The site on this Burkholderiaceae transcriptional regulator poses a mixed chemical problem. Its helices present leucine, valine and alanine side chains, which favor burial away from water, while nearby glutamates and an aspartate are costly to bury without polar partners. A binder must accommodate both.

Target sequence: MTVDAGHDEARGGEPPEGEGEDGLDPVIVAVLGCLRDALSETPGRAWSLAKLSKRSQVPMSTLRRTLTELDAAGITKTELNEEGIGHAALTEEGIVLSEALFGGQG

Starting minibinder, 73 residues: PEEEIRALQRALGRLPTAAEFRRRIFAAVELARRYPEPEYRRRLQSIARRFLALYLRAVREERRRRESGEAAQ

Structure prediction before any mutation:
């Protein structure tokens, strides 16, 4: 029975209908929103991937793939601390983009 | 602002480099800040999201090529 639920790494693979997001993956929106929350709640302190996964409700495997793409695009920066624990935050560019795209508009 | 919005819309119909998509995102963001009218802002935000989606796709494709060509693992 296990069907095509094997990978979520390909931009979701399912077309988001009825969203009208102009092709922008809802996972991207959720992760960016969570990183904006981190910036507001703890300025200057990045959240761990575990915390981001919980707050965004994005599974860890999907979150890691998403951050890899956002890091490559210069929107986020993911780093490991001395214990090998990953943290991520918006870059300066990512802050500008996320505020413009998702900031409080009427 | 209609002329600038139409220019951005025409750019969406092309397949330039990732860097060009990135520049277009910021162009749309800058216009949206400048023209806060809800109708212009809504259109520009939609355009910016479309460019962002294209940008992320282009970046992913670049990563895949580099991984084939010996990207640092």
């Amino acid at each position: 029975m296990t069907v095509d639920a094997g990978h979520d790494e390909a931009r979701g693979g399912e077309p988001p209908e009825g969203e009208g997001e102009d092709g922008l993956d809802p996972v991207i929106v959720a992760v960016l929103g969570c990183l904006r929350d981190a910036l507001s709640e703890t300025p200057g302190r990045a959240w761990s991937l575990a915390k981001l996964s919980k707050r965004s409700q994005v599974p860890m495997s999907t979150l890691r793939r998403t951050l890899t793409e956002l890091d490559a695009a210069g929107i986020t920066k993911t780093e490991l601390n001395e214990e090998g624990i990953g943290h991520a935050a918006l870059t300066e560019e990512g802050i500008v983009l996320s505020e413009a795209l998702f900031g409080g508009q009427g | 602002p209609e002329e600038e919005i139409r220019a951005l819309q025409r750019a969406l119909g092309r397949l330039p480099t990732a860097a060009e998509f990135r520049r277009r995102i910021f162009a749309a963001v800058e216009l949206a800040r400048r023209y806060p009218e809800p109708e212009y802002r809504r259109r520009l935000q939609s355009i910016a999201r479309r460019f962002l989606a294209l940008y992320l796709r282009a970046v992913r494709e670049e990563r895949r090529r580099r991984e084939s060509g010996e990207a640092a693992q």

Each candidate changes the parent sequence, meaning the best binder so far. All structures and outcomes are computed rather than measured, reflecting how a model judges each variant's interface.

## Candidate 1

What happens when L56Y puts an aromatic ring on binder helix 3?

Result: Predicted affinity decreases sharply. L56 rests against target I28 and L70. Tyrosine keeps both and reaches target E69, but binder Q45 loses its hydrogen bond to the target A100 backbone, and binder R63 leaves target A72. The ring may be too bulky to fit without disturbing the interface elsewhere.

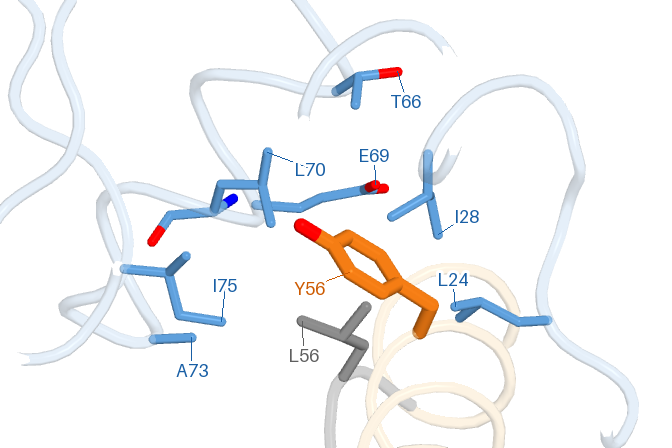
L56Y, with the old side chain gray, the new one orange, and target residues including I28, E69 and L70 blue. Throughout, dashed lines are the polar contacts of just the one model drawn; some don't hold up in repeat predictions, and the text doesn't count them.

## Candidate 2

How does the charge reversal R33E on binder helix 2 fare?

Result: It ranks about level with the parent sequence and is not kept. Arginine only grazes target V96, and glutamate finds no lasting partner, suggesting that charge matters little here.

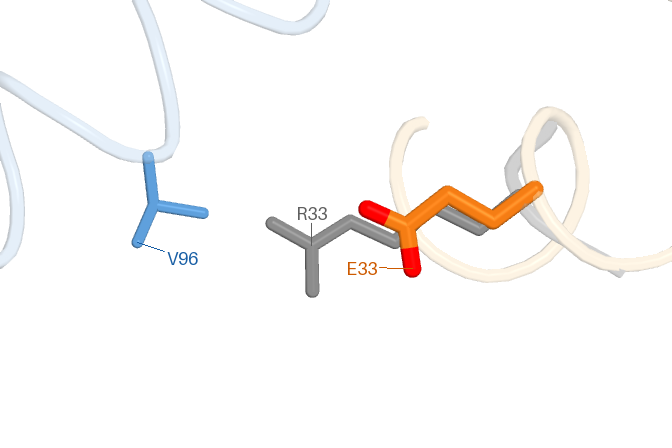
R33E beside target V96.

## Candidate 3

Does removing a positive charge from binder helix 3 with R57M matter?

Result: Predicted affinity is essentially unchanged, so the parent sequence stays. Neither side chain consistently meets the target. Binder R49 gains a hydrogen bond to the target L101 backbone, without evident benefit.

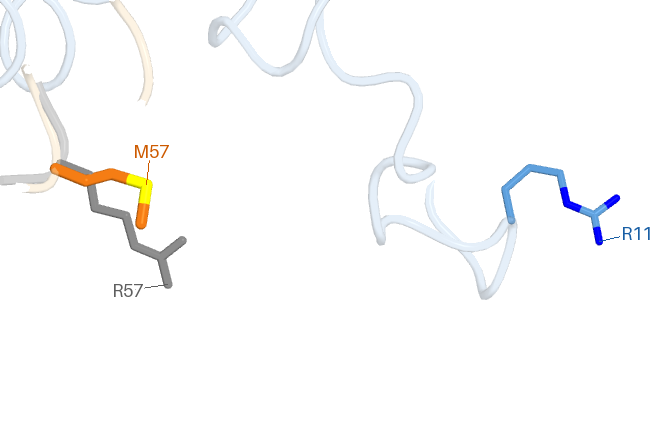
R57M with target R11.

## Candidate 4

What follows when L52G removes a side chain from binder helix 3?

Result: The change is expected to hurt. Leucine lies against target L24, whereas glycine only brushes target L97 and A100. The binder shifts, making some new contacts but losing hydrogen bonds to target D22 and the A100 backbone. Lost nonpolar packing and glycine's tendency to loosen helices could both contribute.

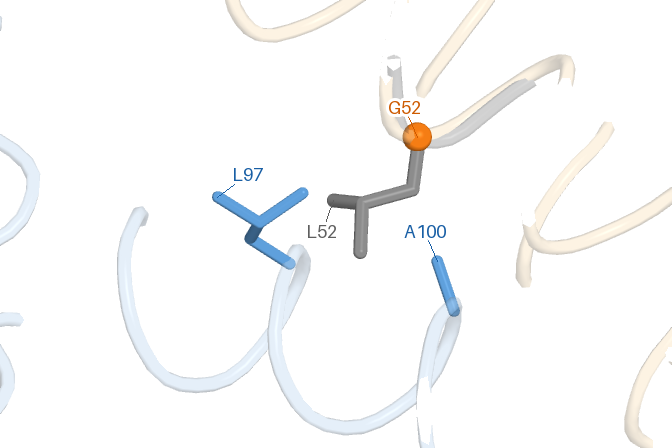
L52G near target L97 and A100, with the old binder overlaid on the new pose.

## Candidate 5

How does Y55E/R57Q, which makes binder helix 3 more negative, compare?

Result: It comes out roughly even in the prediction and is not adopted. Y55 touches target A73 and hydrogen bonds to its backbone, while glutamate scarcely reaches it. Binder position 57 remains unengaged. Binder R22 now bonds to that same backbone, which may compensate.

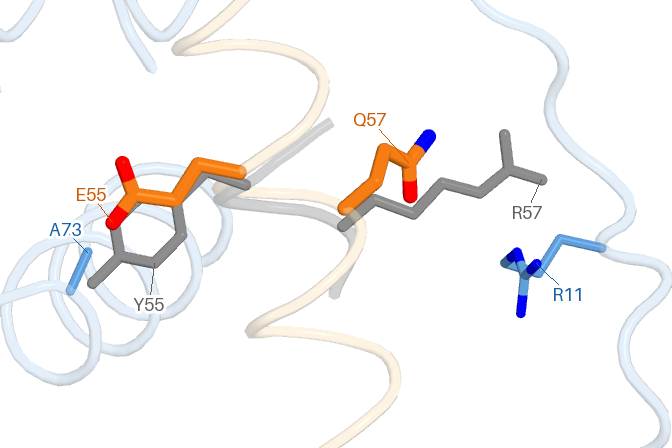
Y55E/R57Q with target R11 and A73.

## Candidate 6

What does R22K, exchanging basic residues on binder helix 2, do?

Result: The ranking hardly moves, and R22 stays. Lysine preserves arginine's salt bridge to target E93, so either positive side chain appears to serve.

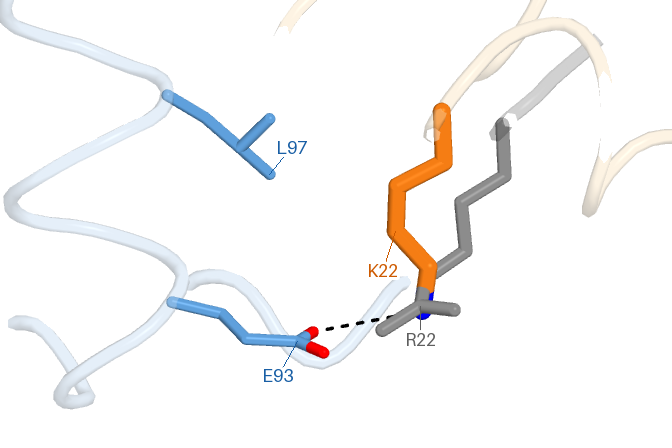
R22K beside target E93 and L97.

## Candidate 7

What is the effect of F26Q/V59L, spanning binder helices 2 and 3?

Result: Predicted affinity increases greatly, and this becomes the parent sequence. F26 lies against target E93 and L97, while glutamine only skims target V96. V59 meets target A72 and A73, while leucine keeps just A73.

Elsewhere, binder F21, R22 and I25 gain packing against target L97, E93 and V96, respectively, although hydrogen bonds to the target backbone at A73 and A100 disappear. Removing the ring may let helix 2 settle more snugly, and leucine suits a helix better than valine does. Neither change is tested alone, so neither can take the credit.

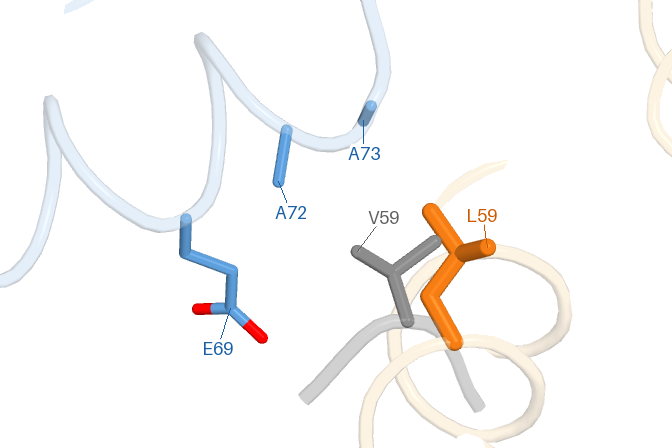
V59L near target E69, A72 and A73.

## Candidate 8

How does binder helix 3 respond to R50P/L56F?

Result: The candidate ranks far worse. In the parent sequence, R50 contacts target D22, and L56 contacts target I28, E69 and L70. The variant cannot be placed reliably, so its contacts are unknown. Proline may disrupt the helix, and phenylalanine may crowd the site as tyrosine seems to.

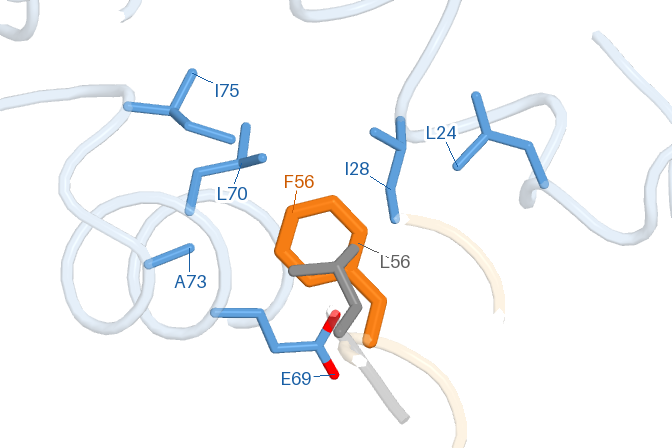
L56F with target residues including I28, E69 and L70.

## Candidate 9

What happens when R41Q/R49I replaces two arginines on binder helix 3?

Result: The pair comes out behind in the prediction. R41 touches target G104, but glutamine has no stable partner. Isoleucine retains R49's packing against target L24 and L101 but cannot form its salt bridges to target E21 and D22. That loss plausibly outweighs a new bridge from binder R33 to target E99, though R41Q may also contribute.

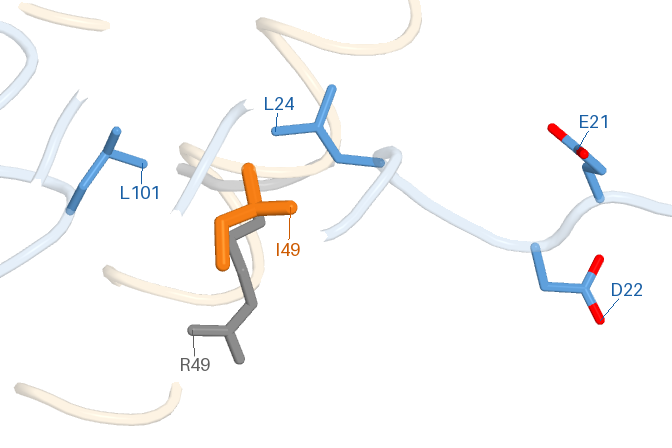
R49I among target E21, D22, L24 and L101.

## Candidate 10

Q45S/A48L shortens one side chain on binder helix 3 and enlarges another. Where does it rank?

Result: It ranks far worse. Q45 rests on target L101 and hydrogen bonds to the target G103 backbone, whereas serine bonds to the L101 backbone. A48 touches target A100, and leucine adds L97 and L101. Meanwhile, the helix 2 packing gained in candidate 7 disappears. Leucine may act as a wedge, but its effect cannot be separated from serine's.

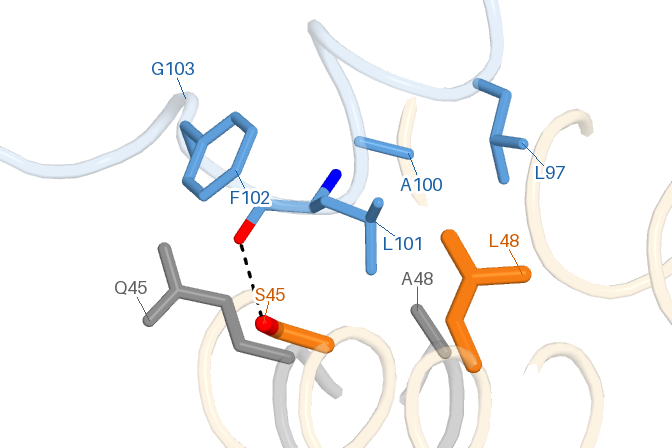
Q45S/A48L near target L97, A100, L101, F102 and G103.

## Candidate 11

What does S46P/R49F do where binder helix 3 faces the target's acidic loop?

Result: It is expected to hurt substantially. Proline loses serine's hydrogen bond to target D22. Phenylalanine contacts the target's L24, V29, L101 and F102 but gives up the bridges to target E21 and D22. Broader nonpolar contact apparently cannot offset the lost polar pairing, possible helix distortion by proline, or both.

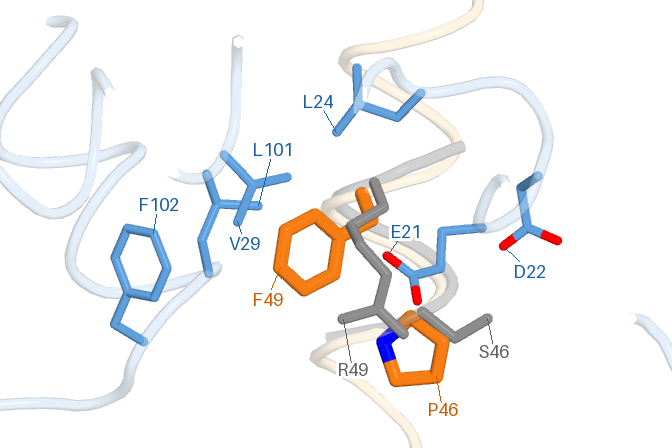
S46P/R49F with target residues including E21, D22, L24 and L101.

## Candidate 12

Does I47L, swapping isomers on binder helix 3, make a difference?

Result: It comes out ahead in the prediction and joins the parent sequence. Neither side chain has a persistent target contact, although neighboring binder A48 now also reaches target L101. Leucine's greater preference for helices might help indirectly, but the contacts offer no firm explanation.

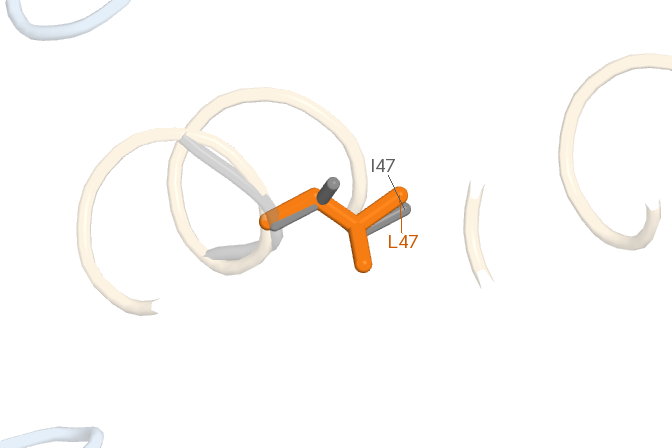
I47L, with no target residue close enough to draw.

## Candidate 13

How does R24Y, from basic to aromatic on binder helix 2, fare?

Result: It is expected to be neutral and is not carried forward. Neither residue engages the target steadily. Binder A48 loses its contact with target L101, which suggests that this contact alone does not explain the benefit of I47L.

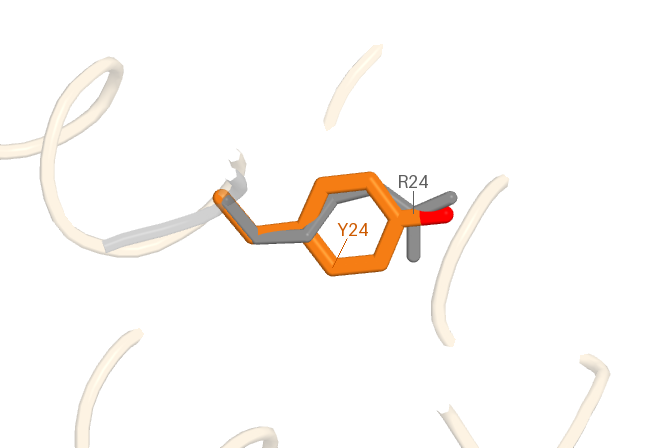
R24Y, with the old binder overlaid on the new pose and no target residue near enough to show.

## Candidate 14

What follows from enlarging two side chains on binder helix 3 with S46V/L56F?

Result: Predicted affinity decreases steeply. Valine lacks the hydroxyl that bonds to target D22 and only grazes target A100. L56 contacts target E69 in this parent sequence, and phenylalanine adds I28 and L70. The binder moves, however, and its R22 loses the bridge to target E93. Ring crowding, the missing hydrogen bond, or both could be responsible.

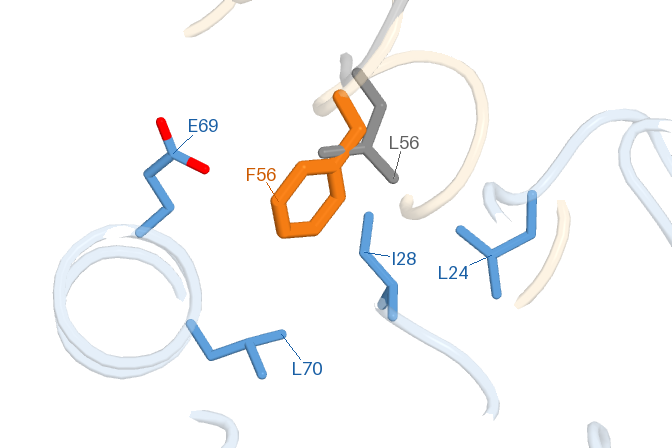
L56F near target L24, I28, E69 and L70, with the old binder superimposed on the new pose.

## Candidate 15

How does R22A/R49L, placing nonpolar residues on binder helices 2 and 3, compare?

Result: It falls far behind in the prediction. R22's bridge to target E93 disappears, as do R49's to target E21 and D22. The binder repositions, with alanine just brushing target A73 and leucine lying against target L97, A100 and L101. The charge pairs probably help align the helices, though their separate contributions are unresolved.

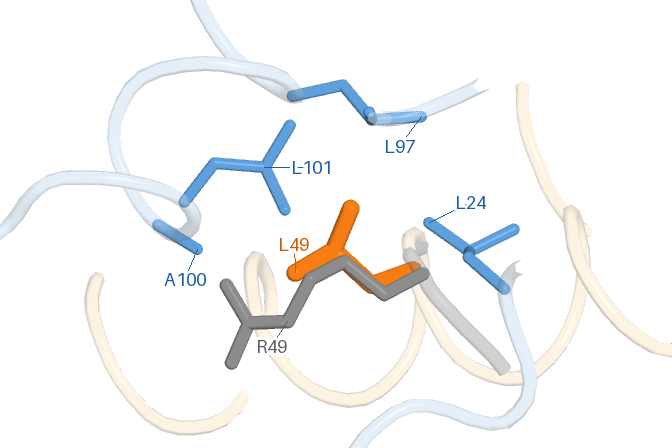
R49L near target L24, L97, A100 and L101, with the old binder overlaid on the new pose.

## Candidate 16

What does one extra carbon, through V29I on binder helix 2, do?

Result: The candidate ranks worse. Isoleucine keeps valine's contacts with target E99 and A100 and adds V96, while binder A48 parts from target L101. Extra bulk may disturb a close fit, but the contacts do not clearly explain the decline.

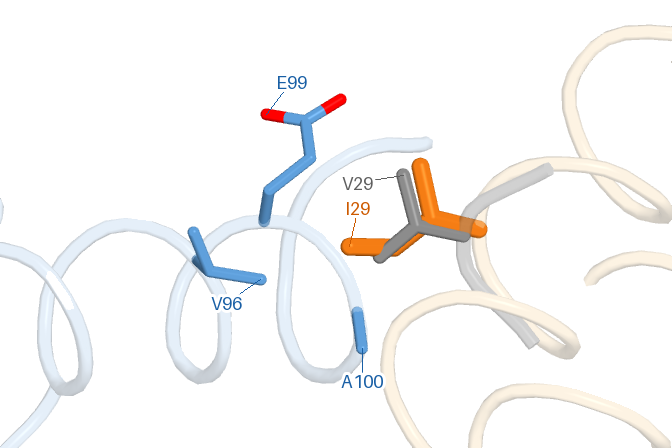
V29I beside target V96, E99 and A100.

## What the predictions favor

The best design overall carries F26Q/I47L/V59L. It ranks far better than the start and has a confidently predicted interface.

Final sequence: PEEEIRALQRALGRLPTAAEFRRRIQAAVELARRYPEPEYRRRLQSLARRFLALYLRALREERRRRESGEAAQ

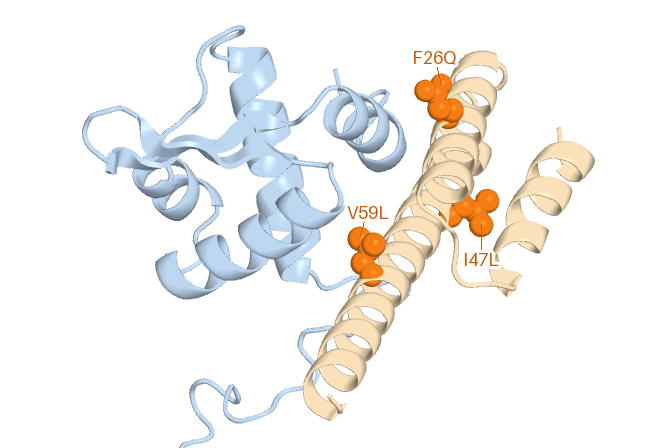
The final complex, with the target pale blue, the binder pale orange, and the F26Q/I47L/V59L side chains as orange spheres.

The predictions favor a closely fitted nonpolar center. Binder F21, I25, V29 and A48 cover the target helix from V96 to L101, binder L52 and A53 cover target L24, and binder L59 meets target A73. Glutamine at binder position 26 and leucine at 59 are favored as a pair, and leucine is preferred at 47 despite making no steady contact.

Around that center, they favor polar partners: arginine or lysine at binder position 22 for target E93, and binder R49 and S46 for the target's E21 and D22 loop, though the evidence for those two comes from paired changes. Binder Q45 bonds to the target G103 backbone, and binder R60, never varied, pairs with target E69. Binder positions 24, 33, 55 and 57 tolerate the replacements tried.

In the binder, the predictions argue against aromatic rings at 56, glycine at 52 and isoleucine at 29. Less directly, they discourage prolines in helix 3, extra bulk at 48, and trading the acidic loop's polar partners for nonpolar side chains.